The target is an EthD family reductase from Rhodococcus: MYRLVAAYNHPEDPEKFLEHYRNVHSKLALKQQGIRNYEWGVCSTPDGSTPPHFLVAVCDWDSKEAMLADMASPEGQQGAADLENFAQAGVSFDFYEITKDI

The starting nanobody, numbered sequentially along its chain, is: EVQLVESGGGVVQPGRSLRLSCAASGFRLEYINMHWVRQAPGKGLEWIGNIAAFNIIKYNPSLKSLVTISRDDSTNTLYLQMNSLRAEDTAIYYCARQDYDPETLEASVYWGKGTLVTVSS

A model of the two together, with the target as the first chain:
């Protein structure tokens, strides 16, 4: 299993970010044919302080090759292009092979 | 508003190299599927290649050894490096932004104005 983690920086307007993410971006992401798991959440901290990122999304594929095929597809291209509509504060991406210990 | 401005064209001798630029404004190139396309005199459009998010790049197989597409996100500029230029590379070179309809996935294209490259002895 191959994973992408997208970590979004704190936007100027969190409500507008979430409205777009929930109603548009997440639905575009789900059009990718190779995704096996897709989940996201608004970040918090154990002590209530401001977390480093606002929202984290996680996508899983069967392999790196499956992820690359989705990223090159029309669906993947359109999902990436949509980032400009809501992620103006920036986003970072980490890609890795999953090591499962449980 | 979206703008694409190509530059770096001109007259160049065969065998030389040339780098074209496409300055984008009104959007960030980083996430957008961007294409280079050319049109030789009296011919149709020929796709050169594209660059998309995560630096996923594809080339026309017949041109792959002669061209390199790159992007500088800090200056929001797309580049086409062309090597070993030949007379048949004389063309108007366009950069193009591929847009989409999120409901239908229907693609549309926003074209730059083009820059003329003339390869002549």
């Amino acid at each position: 299993m191959y994973r992408l983690v997208a970590a979004y920086n704190h936007p100027e307007d969190p409500e507008k970010f979430l409205e777009h993410y929930r109603n548009v971006h997440s639905k575009l992401a789900l059009k990718q044919q190779g995704i096996r798991n897709y989940e996201w959440g608004v970040c918090s901290t154990p002590d209530g302080s401001t977390p480093p990122h606002f929202l984290v999304a996680v996508c899983d594929w069967d392999s790196k090759e499956a992820m690359l095929a989705d990223m090159a597809s029309p669906e993947g291209q359109q999902g990436a292009a949509d980032l400009e509509n809501f992620a103006q504060a920036g986003v970072s991406f980490d890609f890795y092979e999953i090591t499962k210990d449980i | 508003e979206v703008q694409l401005v190509e530059s770096g064209g001109g007259v160049v001798q065969p065998g030389r190299s040339l780098r074209l630029s496409c300055a984008a404004s009104g959007f960030r190139l980083e996430y957008i599927n961007m294409h280079w396309v050319r049109q030789a005199p009296g011919k149709g459009l020929e796709w050169i290649g594209n660059i998309a998010a995560f630096n996923i790049i594809k080339y026309n197989p017949s041109l792959k050894s002669l061209v390199t597409i790159s992007r500088d996100d800090s200056t929001n500029t797309l580049y086409l490096q062309m090597n070993s230029l030949r007379a048949e590379d004389t063309a108007i070179y366009y950069c193009a932004r591929q847009d989409y309809d999120p409901e239908t996935l229907e693609a549309s294209v926003y074209w730059g104005k083009g820059t003329l490259v003339t390869v002549s002895s």

All structures and binding effects described here are computed, not measured.

## Step 1: Position 33

What does Asn33Thr, in the nanobody's CDR1, do to the design?

It ranks about the same, and the starting design stays. Asn33 hydrogen-bonds to the target's Gln77 and rests against it. Threonine, also small and polar, does both jobs too.

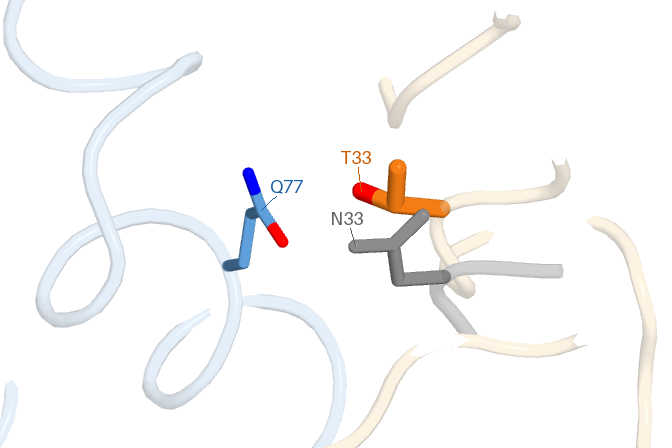
Asn33Thr beside target Gln77, with the old side chain in gray, the new one in orange and the target residue in blue. Throughout, dashed lines are the polar contacts of just the one model drawn; the description keeps to bonds found in a majority of the models.

## Step 2: Positions 26, 54 and 105

How does Gly26Ala/Phe54Ser/Leu105Tyr, with a change in each CDR, fare?

The variant ranks far lower and is dropped. The model cannot place it reliably, so only the old contacts offer clues. Gly26 has no lasting contact, Phe54 lies against the target's Met71, Phe93 and Phe95, and Leu105 meets target Lys31 and Glu75. A small, polar serine probably suits that hydrophobic cluster poorly, though the other changes may share the blame.

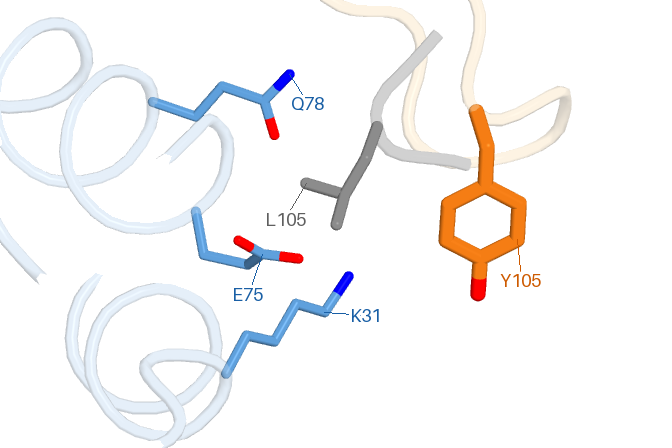
Leu105Tyr near target Lys31, Glu75 and Gln78, with the variant overlaid on the earlier design's pose.

## Step 3: Position 105

Does shortening a CDR3 side chain with Leu105Val matter?

By the model, binding is about as likely as before, and the change is not kept. Valine gives up leucine's contacts with target Lys31 and Glu75, and the binder's Pro102 loses its backbone hydrogen bond to that lysine. These contacts appear to contribute little.

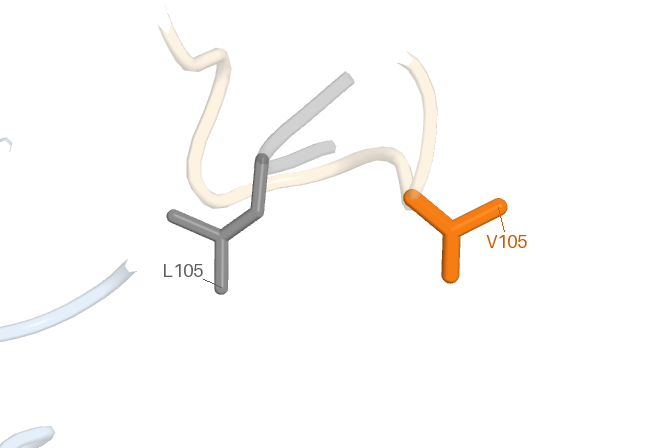
Leu105Val, with the old binder overlaid on the new pose and no target residue near enough to draw.

## Step 4: Position 52

What comes of a larger side chain in CDR2, Ala52Leu?

This variant ranks higher and becomes the best design so far. Alanine only grazes the target's Gln77, whereas leucine settles against both Gln77 and Ala72. The longer nonpolar side chain probably fills space beside these helical residues that a methyl group leaves open.

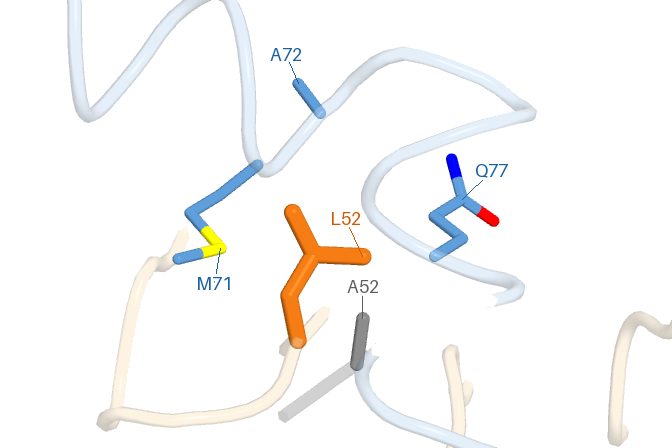
Ala52Leu with target Met71, Ala72 and Gln77.

## Step 5: Position 33 with Leu52

With Leu52 in place, how does Asn33Thr compare?

Now the model finds the design more likely to bind, and Thr33 is carried forward. Both residues touch and hydrogen-bond to target Gln77, so the contacts do not explain the gain. The contrast with step 1 suggests that a change's effect can depend on the rest of the binder.

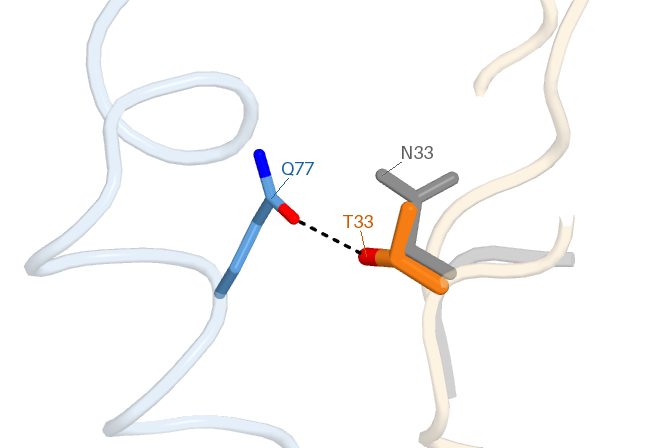
Asn33Thr next to target Gln77.

## Step 6: Positions 31, 54 and 56

What happens when Tyr31Trp/Phe54Ile/Ile56Phe reshapes bulky side chains in CDR1 and CDR2?

The design ranks far lower and is set aside. Beforehand, Tyr31 touches target Leu83 and Phe93, Phe54 sits on target Met71, Phe93 and Phe95, and Ile56 meets target Leu68 and Met71. The variant has no dependable modelled position. Since all the replacements are hydrophobic, this surface seems to require a particular shape as well, but no single change can be held responsible.

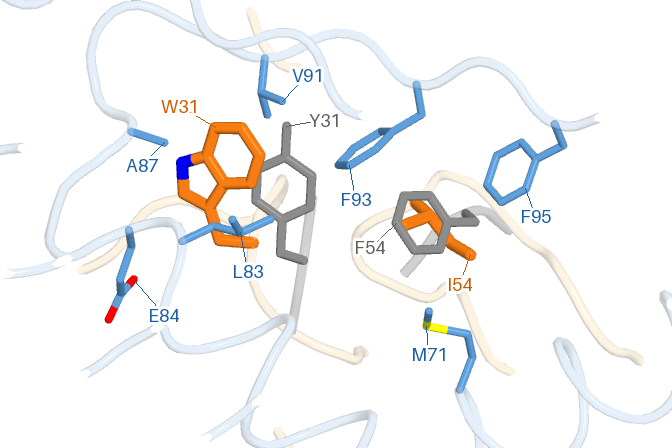
Tyr31Trp and Phe54Ile among target residues including Met71, Leu83, Phe93 and Phe95.

## Step 7: Position 28

Does exchanging one positive residue for another, Arg28Lys in CDR1, shift the prediction?

The ranking hardly moves, so Arg28 stays. Either residue hydrogen-bonds through its backbone to target Glu84. A main-chain bond needs no particular side chain, which may explain the tolerance.

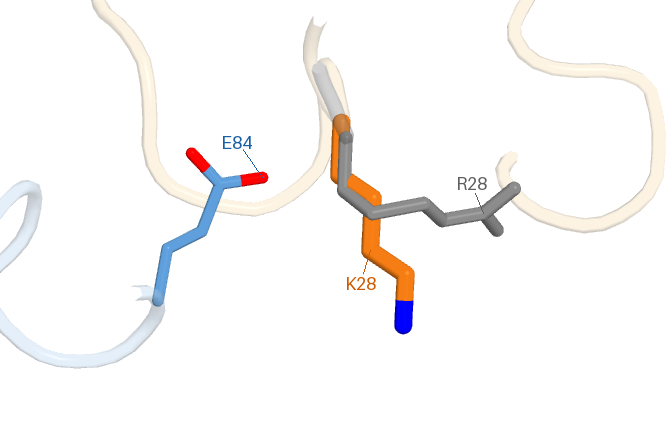
Arg28Lys beside target Glu84.

## Step 8: Position 102

How does the design respond to Pro102Lys in CDR3?

It is about equally likely to bind, by the model, and proline is retained. Pro102 touches target Gln78 and makes a backbone hydrogen bond to target Lys31. Lysine preserves that bond, leans on target Leu28 instead and adds a salt bridge to target Asp82. The cost of ordering a flexible side chain and stripping water from the charges may cancel the benefit.

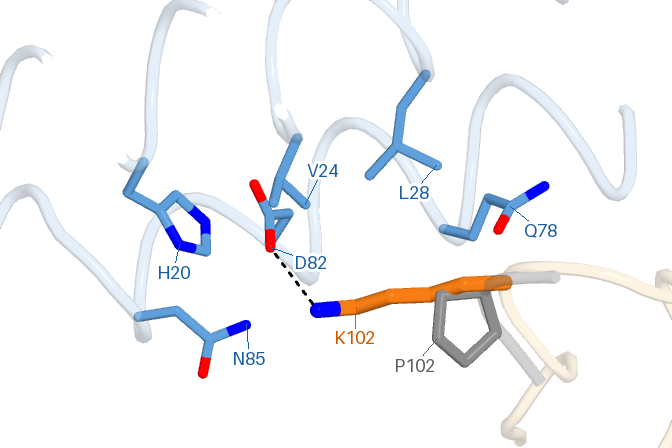
Pro102Lys with target residues including Leu28, Gln78 and Asp82.

## Step 9: Position 100

What follows when Tyr100Asp puts an acid in place of a CDR3 ring?

Binding becomes far less likely, by the model, and Tyr100 stays. Tyrosine lies against target Pro74 and Gln77, while aspartate touches target Gln78 instead. Elsewhere, binder Gln98 gains a hydrogen bond to target Gln77, and Pro102 loses its bond to target Lys31. Losing the ring's broad surface is a plausible cause, and a negative charge may be unwelcome along a target stretch bearing Glu75 and Asp82.

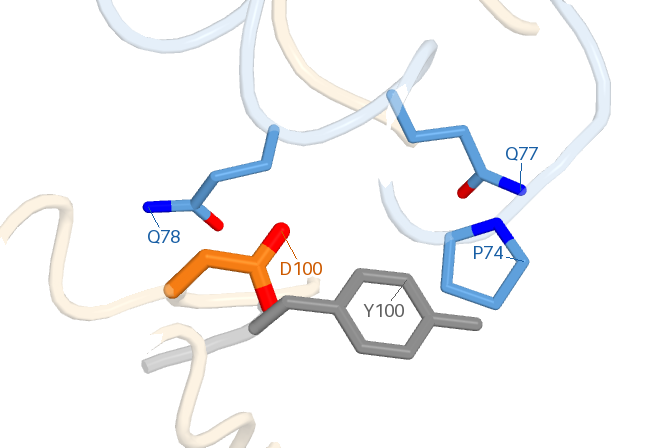
Tyr100Asp with target Pro74, Gln77 and Gln78.

## Step 10: Positions 30, 32 and 105

Where does Glu30Lys/Ile32Arg/Leu105Gly, spanning CDR1 and CDR3, leave the design?

It ranks higher, and all three changes join the best design so far. Arg32 keeps isoleucine's contact with target Ala81 and adds a salt bridge to target Glu84. The neighboring Tyr31 trades its contact with target Phe93 for one with Glu84 and gains a backbone-to-backbone hydrogen bond with Ala81. Position 30 has no persistent contact before or after, and Gly105 gives up leucine's contact with target Glu75. A more positive CDR1 plausibly suits the acidic Glu84, but the credit belongs to the set.

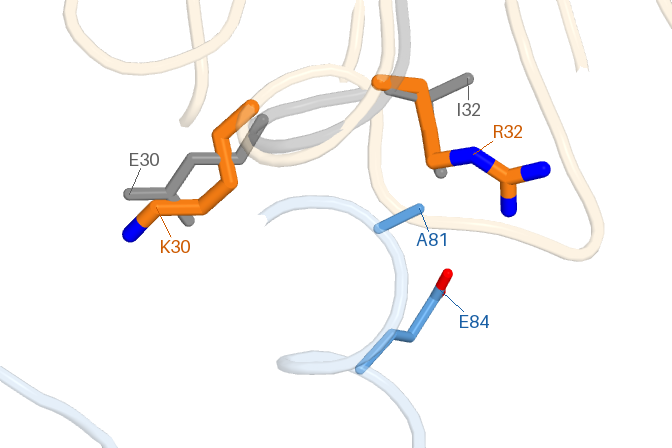
Ile32Arg and Glu30Lys, shown with target Ala81 and Glu84.

## Step 11: Positions 31, 52 and 56

What is the effect of Tyr31Asn/Leu52Phe/Ile56Leu, in CDR1 and CDR2?

This combination ranks far below the best design so far and is discarded. Asn31 touches target Ala80 and Leu83 but lacks tyrosine's contact with Glu84 and backbone bond with Ala81. Phe52 reaches target Met71 as well as Ala72, while Leu56 keeps target Leu68 and loses Met71.

The effects spread: Arg28 lets go of target Glu84 and Pro102 loses its bond to target Lys31, although Tyr100 gains a hydrogen bond to target Gln77. A loosened CDR1 may underlie the fall, but the three changes cannot be separated.

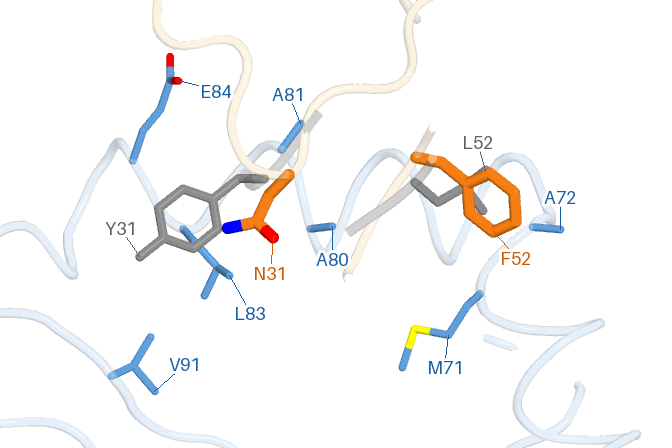
Tyr31Asn and Leu52Phe with target residues including Met71, Ala72, Ala80, Leu83 and Glu84.

## Step 12: Positions 28, 31 and 54

How does the model judge Arg28Tyr/Tyr31Leu/Phe54Ile, in the same two loops?

It finds the variant far less likely to bind, and none of the changes is kept. No trustworthy arrangement of the complex emerges. In the best design so far, Arg28 holds target Glu84, Tyr31 engages target Ala81, Leu83 and Glu84, and Phe54 covers target Met71, Phe93 and Phe95. Branched aliphatic side chains may be poor substitutes for the flat rings at 31 and 54, though neither position is tested alone.

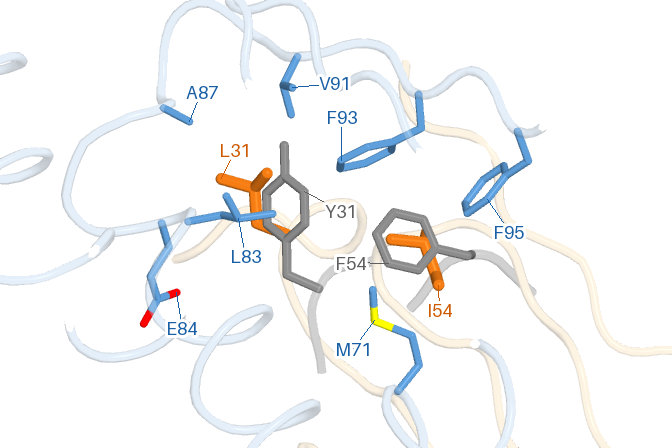
Tyr31Leu and Phe54Ile among target residues including Met71, Leu83, Glu84, Phe93 and Phe95.

## Step 13: A charge at position 52

What does Leu52Asp do in CDR2?

The ranking drops steeply, so leucine remains. Leu52 rests on target Ala72, whereas aspartate finds no stable partner. Ile56 also loses target Met71, and Pro102 loses its bond to target Lys31. A carboxylate is costly to bury beside nonpolar residues, and together with step 4 this suggests that the site favors a hydrophobic side chain with some reach.

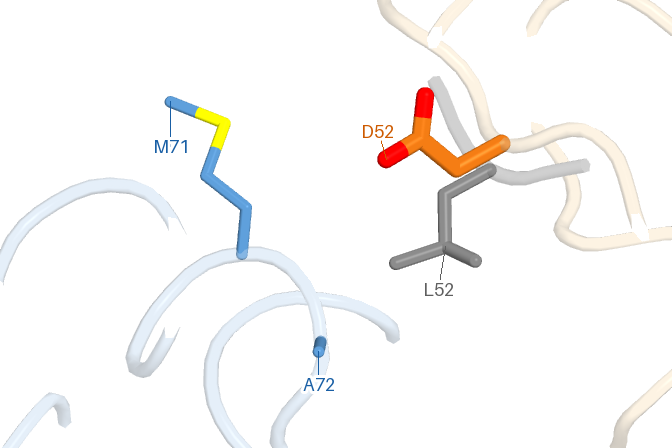
Leu52Asp near target Met71 and Ala72.

## Step 14: Position 33 in reverse

Does returning to the starting residue with Thr33Asn make a difference?

The two designs rank about level, and Thr33 stays. Asparagine keeps the contact and hydrogen bond with target Gln77. Leu52 gains a contact with that glutamine, while Tyr31 loses its backbone bond with target Ala81. Threonine's advantage in step 5 thus seems specific to that setting.

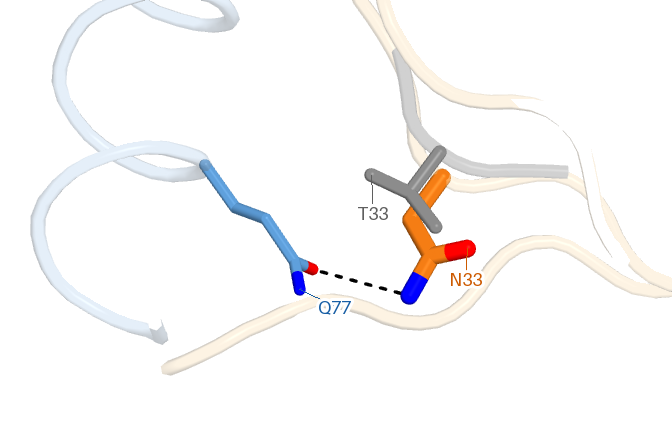
Thr33Asn beside target Gln77.

## Step 15: Arginine at position 102

How does Pro102Arg fare in CDR3?

Binding is about as likely, by the model, and the change is not adopted. Arginine forms a salt bridge with target Asp82, but proline's backbone bond to target Lys31 disappears, as does the bridge between Arg32 and target Glu84. Gains and losses may balance. As with lysine, reaching Asp82 brings no clear predicted benefit.

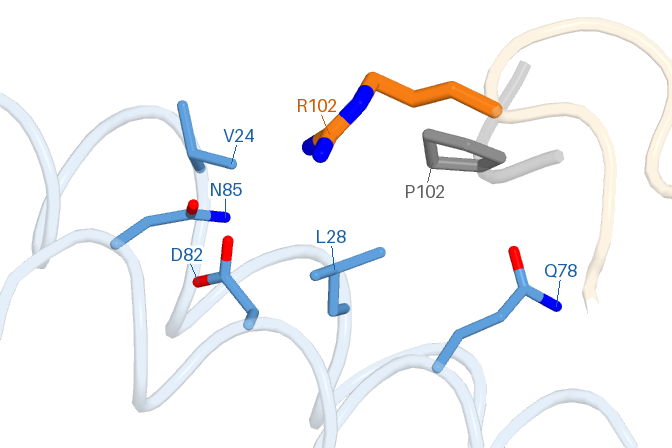
Pro102Arg with target residues including Leu28, Gln78 and Asp82.

## Step 16: Histidine at position 28

What results from Arg28His in CDR1?

The rank is essentially unchanged, and Arg28 is retained. Histidine keeps arginine's backbone bond and contact with target Glu84 and adds another hydrogen bond to it, while Arg32 loses its salt bridge there. The two binder side chains may be competing for the same carboxylate.

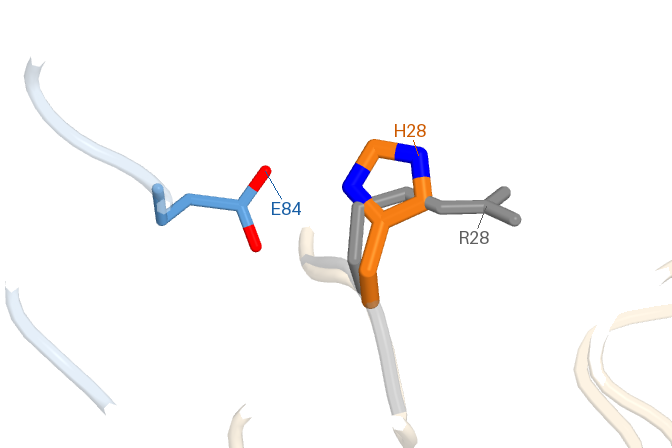
Arg28His beside target Glu84.

## What the target favors

The best design overall carries Glu30Lys/Ile32Arg/Asn33Thr/Ala52Leu/Leu105Gly. It ranks far higher than the start, and its interface is predicted with confidence.

Its sequence is: EVQLVESGGGVVQPGRSLRLSCAASGFRLKYRTMHWVRQAPGKGLEWIGNILAFNIIKYNPSLKSLVTISRDDSTNTLYLQMNSLRAEDTAIYYCARQDYDPETGEASVYWGKGTLVTVSS

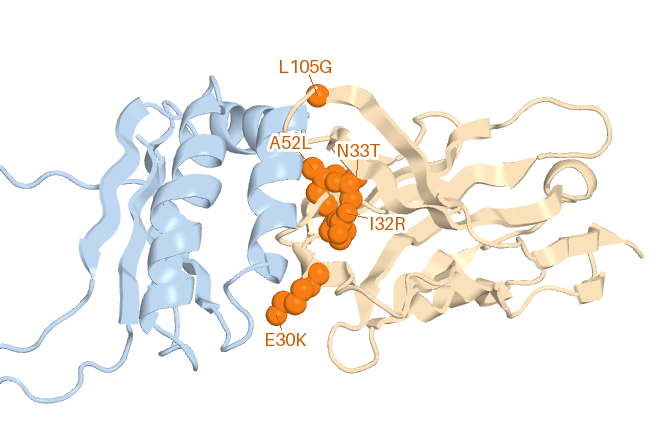
The whole final complex, with the target in pale blue, the binder in pale orange and the side chains that differ from the start as orange spheres.

The predictions favor a hydrophobic CDR2, with Leu52 on target Ala72, Phe54 on target Met71, Phe93 and Phe95, and Ile56 on target Leu68 and Met71. They also favor aromatic rings in the other loops, with Tyr100 against target Pro74 and Gln77, and Tyr31 against target Leu83 and Glu84. The evidence is most direct for binder positions 52 and 100, because 31, 54 and 56 change only in combinations.

Around this core, the model favors a small hydrogen-bonding residue at binder position 33, threonine or asparagine, facing target Gln77. Arg32 pairs with target Glu84 and is favored as part of a set with Lys30 and Gly105. Binder positions 28, 102 and 105 are more forgiving: 28 accepts lysine or histidine, 102 accepts lysine or arginine, and 105 needs no target contact.

The predictions argue against aspartate at binder position 52 or 100, and against replacing several of the fitted hydrophobic and aromatic residues at once. They also suggest that an added salt bridge or hydrogen bond is no guarantee of a higher rank, especially when another is lost in exchange.